Mutating an antibody Fv against FlgN

The starting design is an antibody Fv, made of heavy chain (HC) and light chain (LC) variable domains, that sits against a largely helical surface of the FlgN protein from Planctomycetaceae.

Starting design: VH: EVQLVESGGGVVQPGRSLRLSCAASGFDFDDYDEHWVRQAPGKGPEWVAVINADGSNPHSADSVKGRFTISRDNSFNTLYLQMNSLGPEDTAVYYCARGPPLLSLVPSLDYNYFWGQGTLVTVSS VL: QSVLTQPPSVSGAPGQRVTISCTGSSSNTGDLLFVHWYQQLPGRAPKLLIFDNDNRPSGVPDRFSGSKSGTSASLAITGLQTEDEAYYYCQSLLIELNALVFGGGTKVTVL

Target: MTSTEMIDYFKLFSVRLEYSKALLKLSFQQQDLINQDDYSGLLDVLGKKQRLLGQLDQYKKQLPALWEKWKSDRDQLPEEKRESCERILSESEAVLAKLLENEDTSTQCMVDRRDRTKQQIQSLNQGEKVGEAYRDSLAPVTHRHLNIDQ

Predicted complex (target, then binder):
Amino acid sequence: MTSTEMIDYFKLFSVRLEYSKALLKLSFQQQDLINQDDYSGLLDVLGKKQRLLGQLDQYKKQLPALWEKWKSDRDQLPEEKRESCERILSESEAVLAKLLENEDTSTQCMVDRRDRTKQQIQSLNQGEKVGEAYRDSLAPVTHRHLNIDQ
Amino acid sequence: EVQLVESGGGVVQPGRSLRLSCAASGFDFDDYDEHWVRQAPGKGPEWVAVINADGSNPHSADSVKGRFTISRDNSFNTLYLQMNSLGPEDTAVYYCARGPPLLSLVPSLDYNYFWGQGTLVTVSS
Amino acid sequence: QSVLTQPPSVSGAPGQRVTISCTGSSSNTGDLLFVHWYQQLPGRAPKLLIFDNDNRPSGVPDRFSGSKSGTSASLAITGLQTEDEAYYYCQSLLIELNALVFGGGTKVTVL
Repeated sequence: MTSTEMIDYFKLFSVRLEYSKALLKLSFQQQDLINQDDYSGLLDVLGKKQRLLGQLDQYKKQLPALWEKWKSDRDQLPEEKRESCERILSESEAVLAKLLENEDTSTQCMVDRRDRTKQQIQSLNQGEKVGEAYRDSLAPVTHRHLNIDQ
Repeated sequence: EVQLVESGGGVVQPGRSLRLSCAASGFDFDDYDEHWVRQAPGKGPEWVAVINADGSNPHSADSVKGRFTISRDNSFNTLYLQMNSLGPEDTAVYYCARGPPLLSLVPSLDYNYFWGQGTLVTVSS
Repeated sequence: QSVLTQPPSVSGAPGQRVTISCTGSSSNTGDLLFVHWYQQLPGRAPKLLIFDNDNRPSGVPDRFSGSKSGTSASLAITGLQTEDEAYYYCQSLLIELNALVFGGGTKVTVL
């Protein structure tokens, strides 16, 4: 569905999918940097995640209105366009599931590193900053508010 | 009508500074992210910097990082680019560009980037 | 150099079809989300020709069309005319950085 006077659901759902893919890419980079003990790289990734989540926040404010309009409009779309949108939504659910799984893995890795040795007292100060950035960047936007099943 | 008008370009010596302005009119300036883009003679456009609609998260391309600073004053509908330590490689026409609201529920031409006419900066001894 | 790769030039005779590719790196740009195409005459700002991959603004002839697949996009000009001789640039948004990415431009020459 393009060039219609109706809301361009394909574009809106595609943008949402691409934000989710960008977050997943950063989440994989985050895991790699945790494994390498690269704290400078990790702070850079967390900054990128926060910037991306900030941009997505505007989309999140519009989600309730979007879902209401989608529910009323979807059966009016040509079947091919409706199915295309539904494939995008299904892919978004798959991407979100992978993102949440990888974020849980990264969290567990950080917990395990915290629990290891006394030399981690210095790393604990940096790990605490990393852990706070993790929770702040993940929980308020991605985990609680971005819901494919809305 | 939507307008973006750049100013402040000119000829400067290497190592000097220059401040560009972009005056916006015909739309609600503080609803849009704003970009600076430059185009050197005979080259394609190069993104320079972006700032969010509310003035948060300014950042710039690696080629100008640390030398150029983007800012905005929403009460005067104006975008700025502070350019320090200019070299010959910074010679270009500088455009301001309004980013589209990618997540708007309203179908409109506001989905497209809108460009100003540009201001020429020449760095020459 | 350019984040998006375009051929430096293409040419065709009047009435022919030419295409211009626009390719991103899968590692740096990922899939191209929405690609815009601009026509640029010397000394002028770029003029929007195609937006969101395949939409034409009002006033752009239907002989211009766009398409996108993954990390690649294409602009097609059918029925090539002498006034189509210009530079053409593709542009997208790198969402991760909120940064515009551009192709290096393609000169279309009408023979």

All structures and outcomes here are computed predictions, and none has been tested in the laboratory. Numbering runs sequentially along each chain and follows no antibody scheme. Binder residues are marked HC or LC, and unmarked residues belong to the target.

In CDR-H3, HC Leu103 and HC Leu105 lie against a mostly nonpolar patch that includes target Val15, Tyr59 and Leu66. The light chain follows the target helix from Lys11 to Lys25, resting LC Leu33, LC Phe34 and LC Ile95 on it. Around them, LC Asp52, LC Asp31 and LC Glu96 form salt bridges with target Lys11, Lys21 and Lys25, respectively. Each mutant is made from the best design so far, called the template, and compared with it.

1. What happens with HC L103I and LC S27T? HC Leu103 touches target Val15 and Tyr59 and makes a backbone hydrogen bond with Gln62, while LC Ser27 makes one with Lys25.

Result: Predicted affinity is about the same, and the template stays. HC Ile103 lies against Leu12, Tyr59 and Gln62, and LC Thr27 only grazes Lys25. Elsewhere, HC Pro107 meets Met6 and LC Phe34 leaves Ser14, so the gains and losses may roughly cancel.

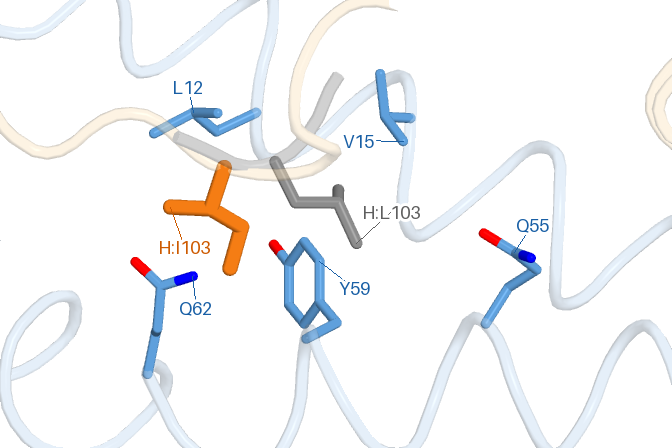
HC L103I, with the old side chain in gray, the new one in orange, and target Leu12, Val15, Gln55, Tyr59 and Gln62 in blue. Dashes in these pictures mark polar contacts in a single prediction; a bond that most other predictions lack is treated as absent in the text.

2. How does the design respond to HC Y111P with LC E96N? HC Tyr111 rests against target Lys11, and LC Glu96 pairs with the charge of Lys25.

Result: Predicted affinity falls, and neither mutation is kept. The mutant cannot be placed reliably on the target, so its contacts are unknown. Proline removes an aromatic ring and restricts the backbone, while asparagine gives up a charge, and either could be responsible.

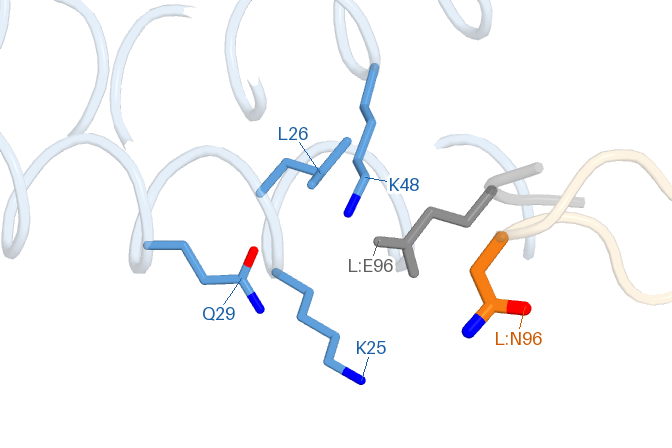
LC E96N beside target Lys25, Leu26, Gln29 and Lys48.

3. What do HC S104T and LC L33K do together? HC Ser104 lightly brushes target Leu12 and Gln62, whereas LC Leu33 sits on Ser14, Val15 and Glu18.

Result: This mutant is inferior by the score and is dropped. Its binding position is uncertain. Lysine might pair with Glu18, but it may also put a charge against nonpolar Val15. That possible cost cannot be separated from the effect of the threonine.

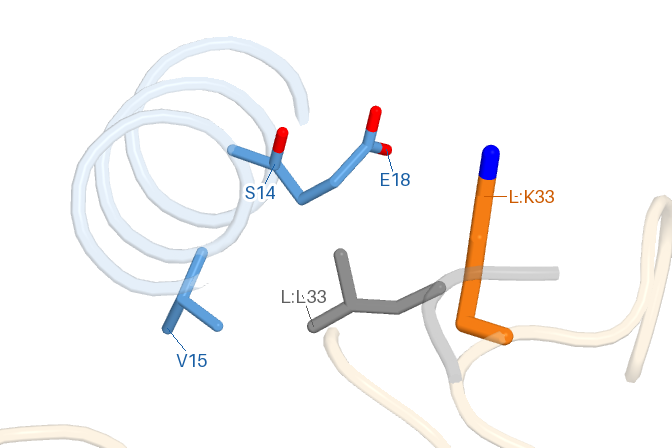
LC L33K beside target Ser14, Val15 and Glu18.

4. What follows from LC N98E alone? LC Asn98, in CDR-L3, touches target Gln55 and forms a hydrogen bond with it.

Result: The mutation is predicted to stabilize the complex, and this mutant becomes the template. LC Glu98 keeps a hydrogen bond to Gln55, adds one to Tyr19, forms a salt bridge with Arg51 and lies against Leu52. Its extra length probably lets it reach these partners, and its negative charge suits the arginine.

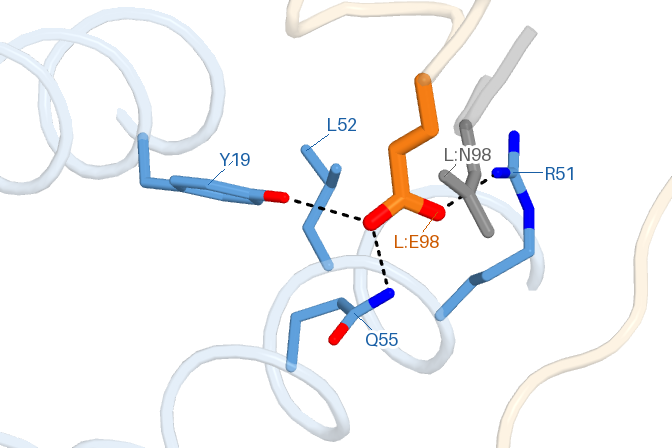
LC N98E among target Tyr19, Arg51, Leu52 and Gln55.

5. How do HC H59T and LC E98Y fare? In the template, HC His59 hardly reaches target Arg51, while LC Glu98 engages Tyr19, Arg51, Leu52 and Gln55.

Result: Predicted affinity decreases, so the template is retained. HC Thr59 now rests against Arg51, but LC Tyr98 merely leans on Gln55. Loss of the glutamate's salt bridge and hydrogen bonds is the likely cost, although neither mutation is tested alone.

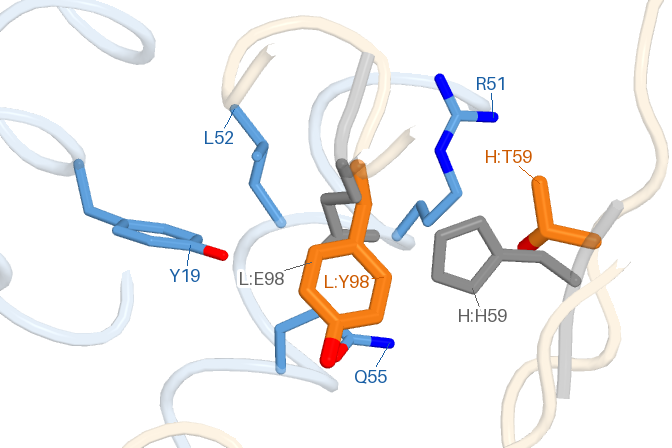
LC E98Y and HC H59T with target Tyr19, Arg51, Leu52 and Gln55.

6. What is the effect of LC D52E with LC E96I? LC Asp52 lies against target Lys11 in a salt bridge, close to the like charge of Asp8. LC Glu96 similarly touches and pairs with Lys25.

Result: The mutant is about level by the score and is not carried forward. LC Glu52 preserves the bridge to Lys11, and LC Ile96 trades a salt bridge for packing against Ala22, Lys25 and Leu26. LC Ser27 gains a backbone hydrogen bond with Lys25, while HC Leu103 loses its bond with Gln62 and HC Leu105 leaves Ala65. Nonpolar contact may be able to stand in for charge at LC position 96.

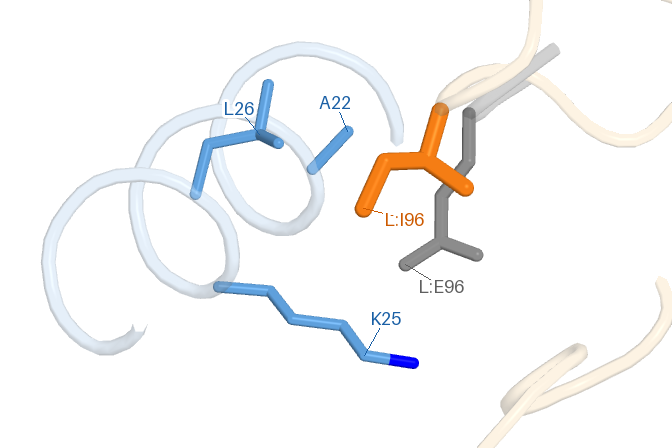
LC E96I beside target Ala22, Lys25 and Leu26.

7. What about LC L33I with LC E96Y? In this template, LC Leu33 touches target Glu18, and LC Glu96 still has its salt bridge with Lys25.

Result: Predicted affinity rises, and both mutations enter the template. LC Ile33 stays on Glu18, while LC Tyr96 lies across Lys25 and Leu26 and hydrogen bonds to Gln29. Hydrogen bonds are lost between HC Leu103 and Gln62 and between LC Glu98 and Gln55. Tyrosine plausibly suits this site by offering a ring for packing and a polar tip, but the gain belongs to the pair of mutations.

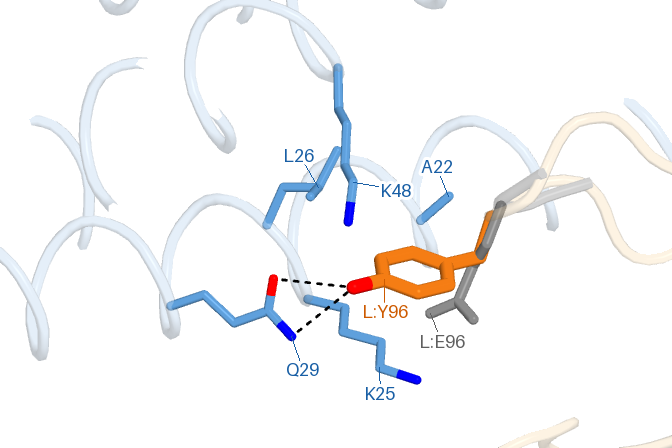
LC E96Y with target Ala22, Lys25, Leu26, Gln29 and Lys48.

8. What happens when CDR-H3 takes HC L105R and HC V106L? HC Leu105 lies on target Gln62 and Leu66, and HC Val106 has no lasting contact with the target.

Result: The pair is predicted to destabilize the complex greatly and is discarded. HC Arg105 only skims Gln62 and no longer reaches Leu66. HC Leu106 touches Leu12 and makes a backbone hydrogen bond with Gln62, which apparently does not compensate for the lost packing.

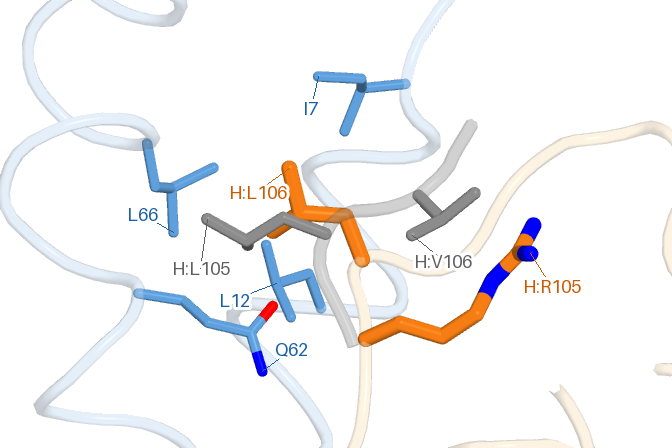
HC L105R and HC V106L, with the old binder laid onto the new pose, near target Ile7, Leu12, Gln62 and Leu66.

9. What does HC L105R do by itself? It again replaces the leucine that covers target Gln62 and Leu66.

Result: Predicted affinity falls, and the leucine stays. HC Arg105 makes only glancing contact with Met6 and Ile7, and LC Glu98 comes away from Leu52. A long, charged side chain seems a poor substitute for leucine against nonpolar Leu66.

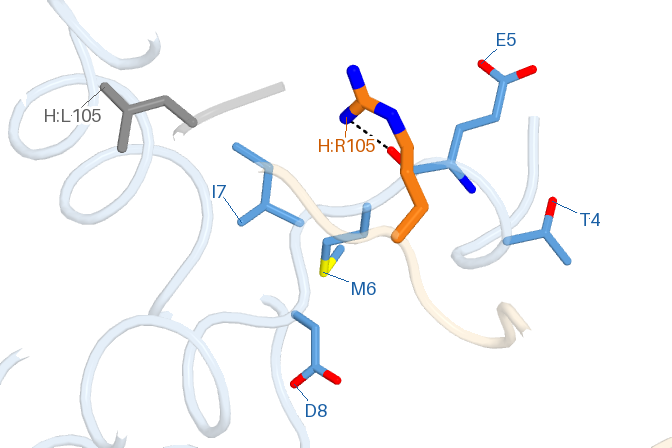
HC L105R, with the old binder laid onto the new pose, near target Thr4, Glu5, Met6, Ile7 and Asp8.

10. And what does HC V106L do by itself? HC Val106 has no regular partner on the target.

Result: The mutant is inferior by the score, leaving the template unchanged. HC Leu106 finds no regular partner either, so the contacts do not explain the decline. Each mutation in mutant 8 is thus unfavorable on this template, though less so than the two together.

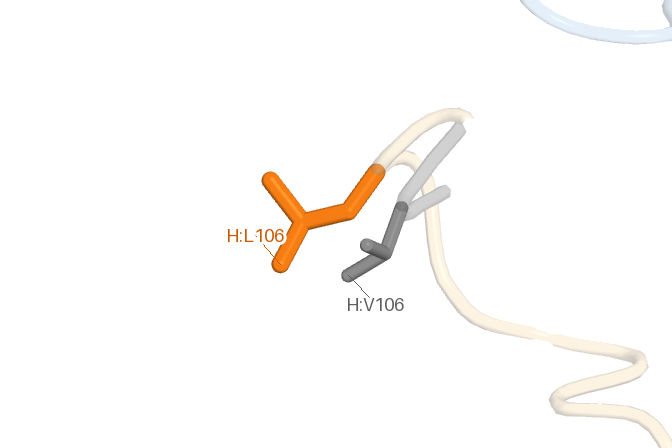
HC V106L, with no target residue close enough to be drawn.

11. How does LC D52F affect the complex? LC Asp52, in CDR-L2, touches target Lys11 and pairs with its positive charge.

Result: Predicted affinity decreases sharply, and the aspartate is retained. LC Phe52 still touches Lys11 but cannot form a salt bridge, and HC Asn52 loses a hydrogen bond to Gln55. HC Leu102 gains a backbone hydrogen bond with Lys11, LC Ile95 meets Ala22, and LC Tyr96 settles against Gln29, yet these are not enough. Since glutamate is tolerated in mutant 6, the negative charge is probably what matters here.

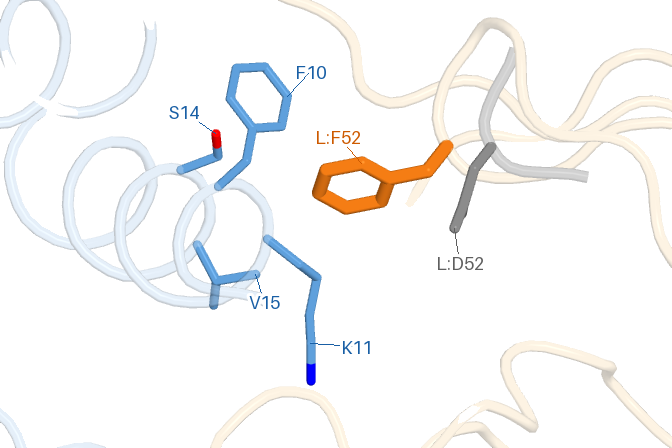
LC D52F beside target Phe10, Lys11, Ser14 and Val15.

12. What comes of LC F34V? The ring of LC Phe34, in CDR-L1, lies against target Phe10, Lys11 and Ser14.

Result: This mutant is far inferior by the score and is set aside. No dependable arrangement of the complex emerges, so new contacts cannot be read. Valine is likely too short to cover the stretch of helix that the ring spans.

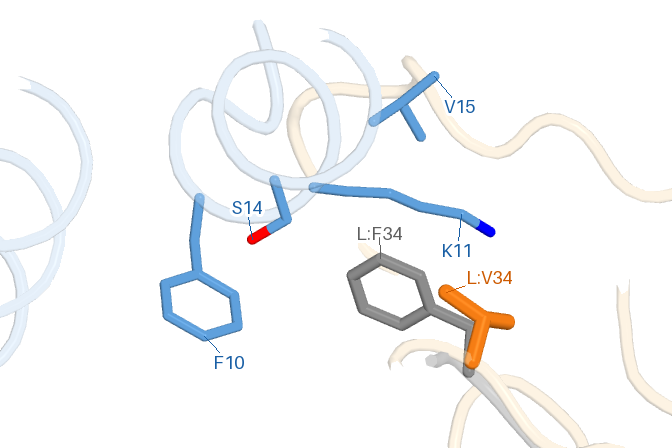
LC F34V, with the mutant laid onto the earlier design's pose, near target Phe10, Lys11, Ser14 and Val15.

13. What is the effect of LC L94I? LC Leu94 lies in CDR-L3 and makes no consistent contact with the target.

Result: Predicted affinity increases, and the mutation joins the template. LC Ile94 also stays off the target, but nearby LC Tyr96 gains packing against Gln29. Isoleucine branches closer to the backbone than leucine does, so it may act indirectly by adjusting the loop's shape.

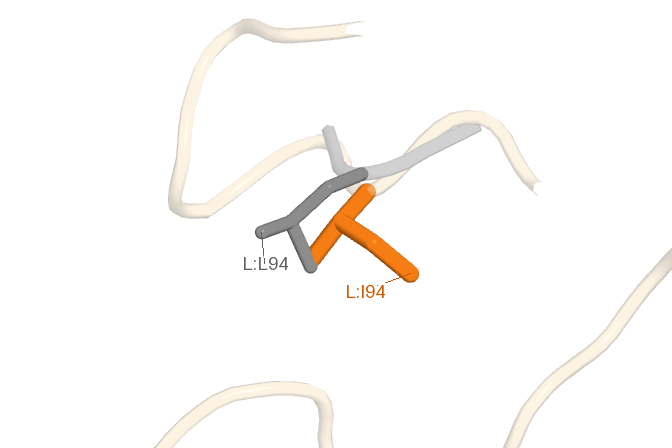
LC L94I, with no target residue near enough to be shown.

14. How does HC L105R fare on this template? HC Leu105 now touches target Ile7 as well as Gln62 and Leu66.

Result: Once more the mutation is predicted to destabilize the complex, and it is not kept. HC Arg105 scarcely meets Leu12 and Gln62. The same outcome on another template supports the inference that this site prefers a nonpolar side chain.

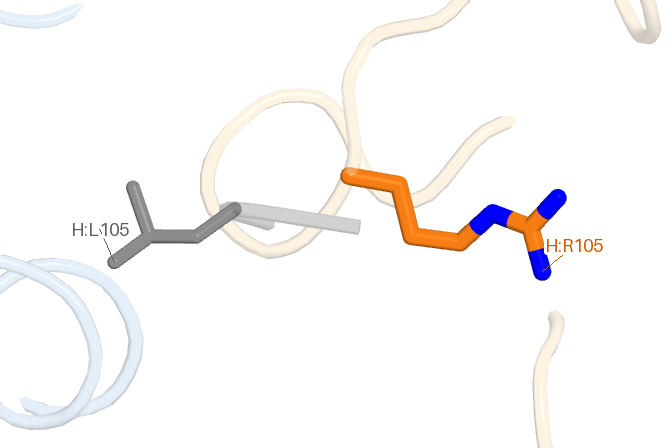
HC L105R, with the old binder laid onto the new pose and no target residue close enough to be drawn.

15. What happens with HC V106L and LC D54N? Neither HC Val106 in CDR-H3 nor LC Asp54 in CDR-L2 keeps in contact with the target.

Result: The mutant is superior by the score and becomes the template. Neither new residue holds a target contact, so the contacts offer no explanation. HC V106L is unfavorable alone in mutant 10, but the template has since gained LC L94I, and LC D54N is never tested alone. Neither mutation can therefore take the credit.

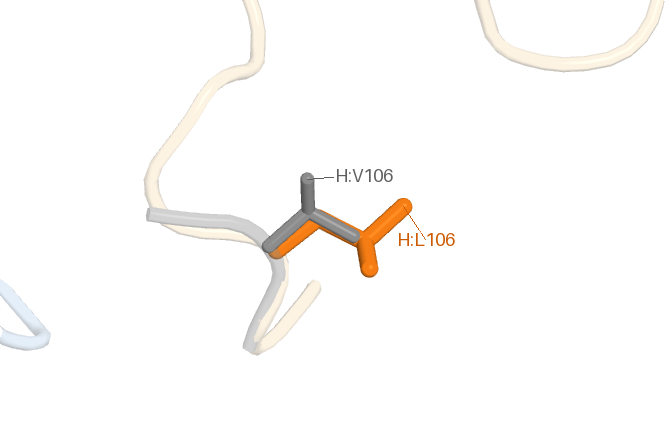
HC V106L, with no target residue near enough to be shown.

Mutant 15 is the best design overall, with predicted affinity far above that of the start. It carries HC V106L together with LC L33I, LC D54N, LC L94I, LC E96Y and LC N98E.

Final design: VH: EVQLVESGGGVVQPGRSLRLSCAASGFDFDDYDEHWVRQAPGKGPEWVAVINADGSNPHSADSVKGRFTISRDNSFNTLYLQMNSLGPEDTAVYYCARGPPLLSLLPSLDYNYFWGQGTLVTVSS VL: QSVLTQPPSVSGAPGQRVTISCTGSSSNTGDLIFVHWYQQLPGRAPKLLIFDNNNRPSGVPDRFSGSKSGTSASLAITGLQTEDEAYYYCQSLIIYLEALVFGGGTKVTVL

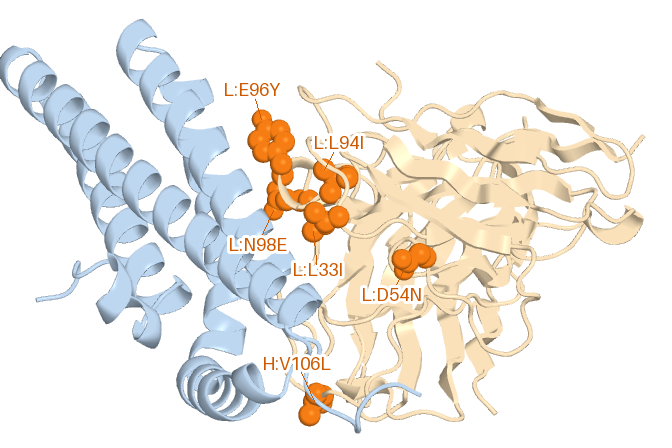
The whole final complex, with the target in pale blue, the binder in pale orange, and the side chains that differ from the start as orange spheres.

Against this target, the predictions favor a nonpolar CDR-H3 surface. HC Leu102 and HC Leu103 cover target Val15, and HC Leu103 also reaches Tyr19, Gln55, Leu56 and Tyr59, with isoleucine appearing tolerable there. HC Leu105 lies on Gln62 and Leu66. Alongside, the polar CDR-H2 residues HC Asn52, HC Asp54 and HC Asn57 supply hydrogen bonds to the patch formed by Gln55 and Gln58.

On the light chain, they favor acids at LC positions 52 and 98, facing target Lys11 and Arg51. Along the helix they favor an aromatic ring at LC position 34, which shares Lys11 with HC Tyr111, and the best design has branched nonpolar side chains at LC positions 33 and 95. LC position 96 seems not to need a charge, as tyrosine there fits against Lys25, Leu26 and Gln29. Residues off the interface also count, with isoleucine preferred to leucine at LC position 94.

The predictions argue most clearly against arginine at HC position 105, phenylalanine in place of the acid at LC position 52, and valine in place of the ring at LC position 34. Proline at HC position 111, lysine at LC position 33 and tyrosine at LC position 98 also look best avoided, though each is seen only alongside another mutation.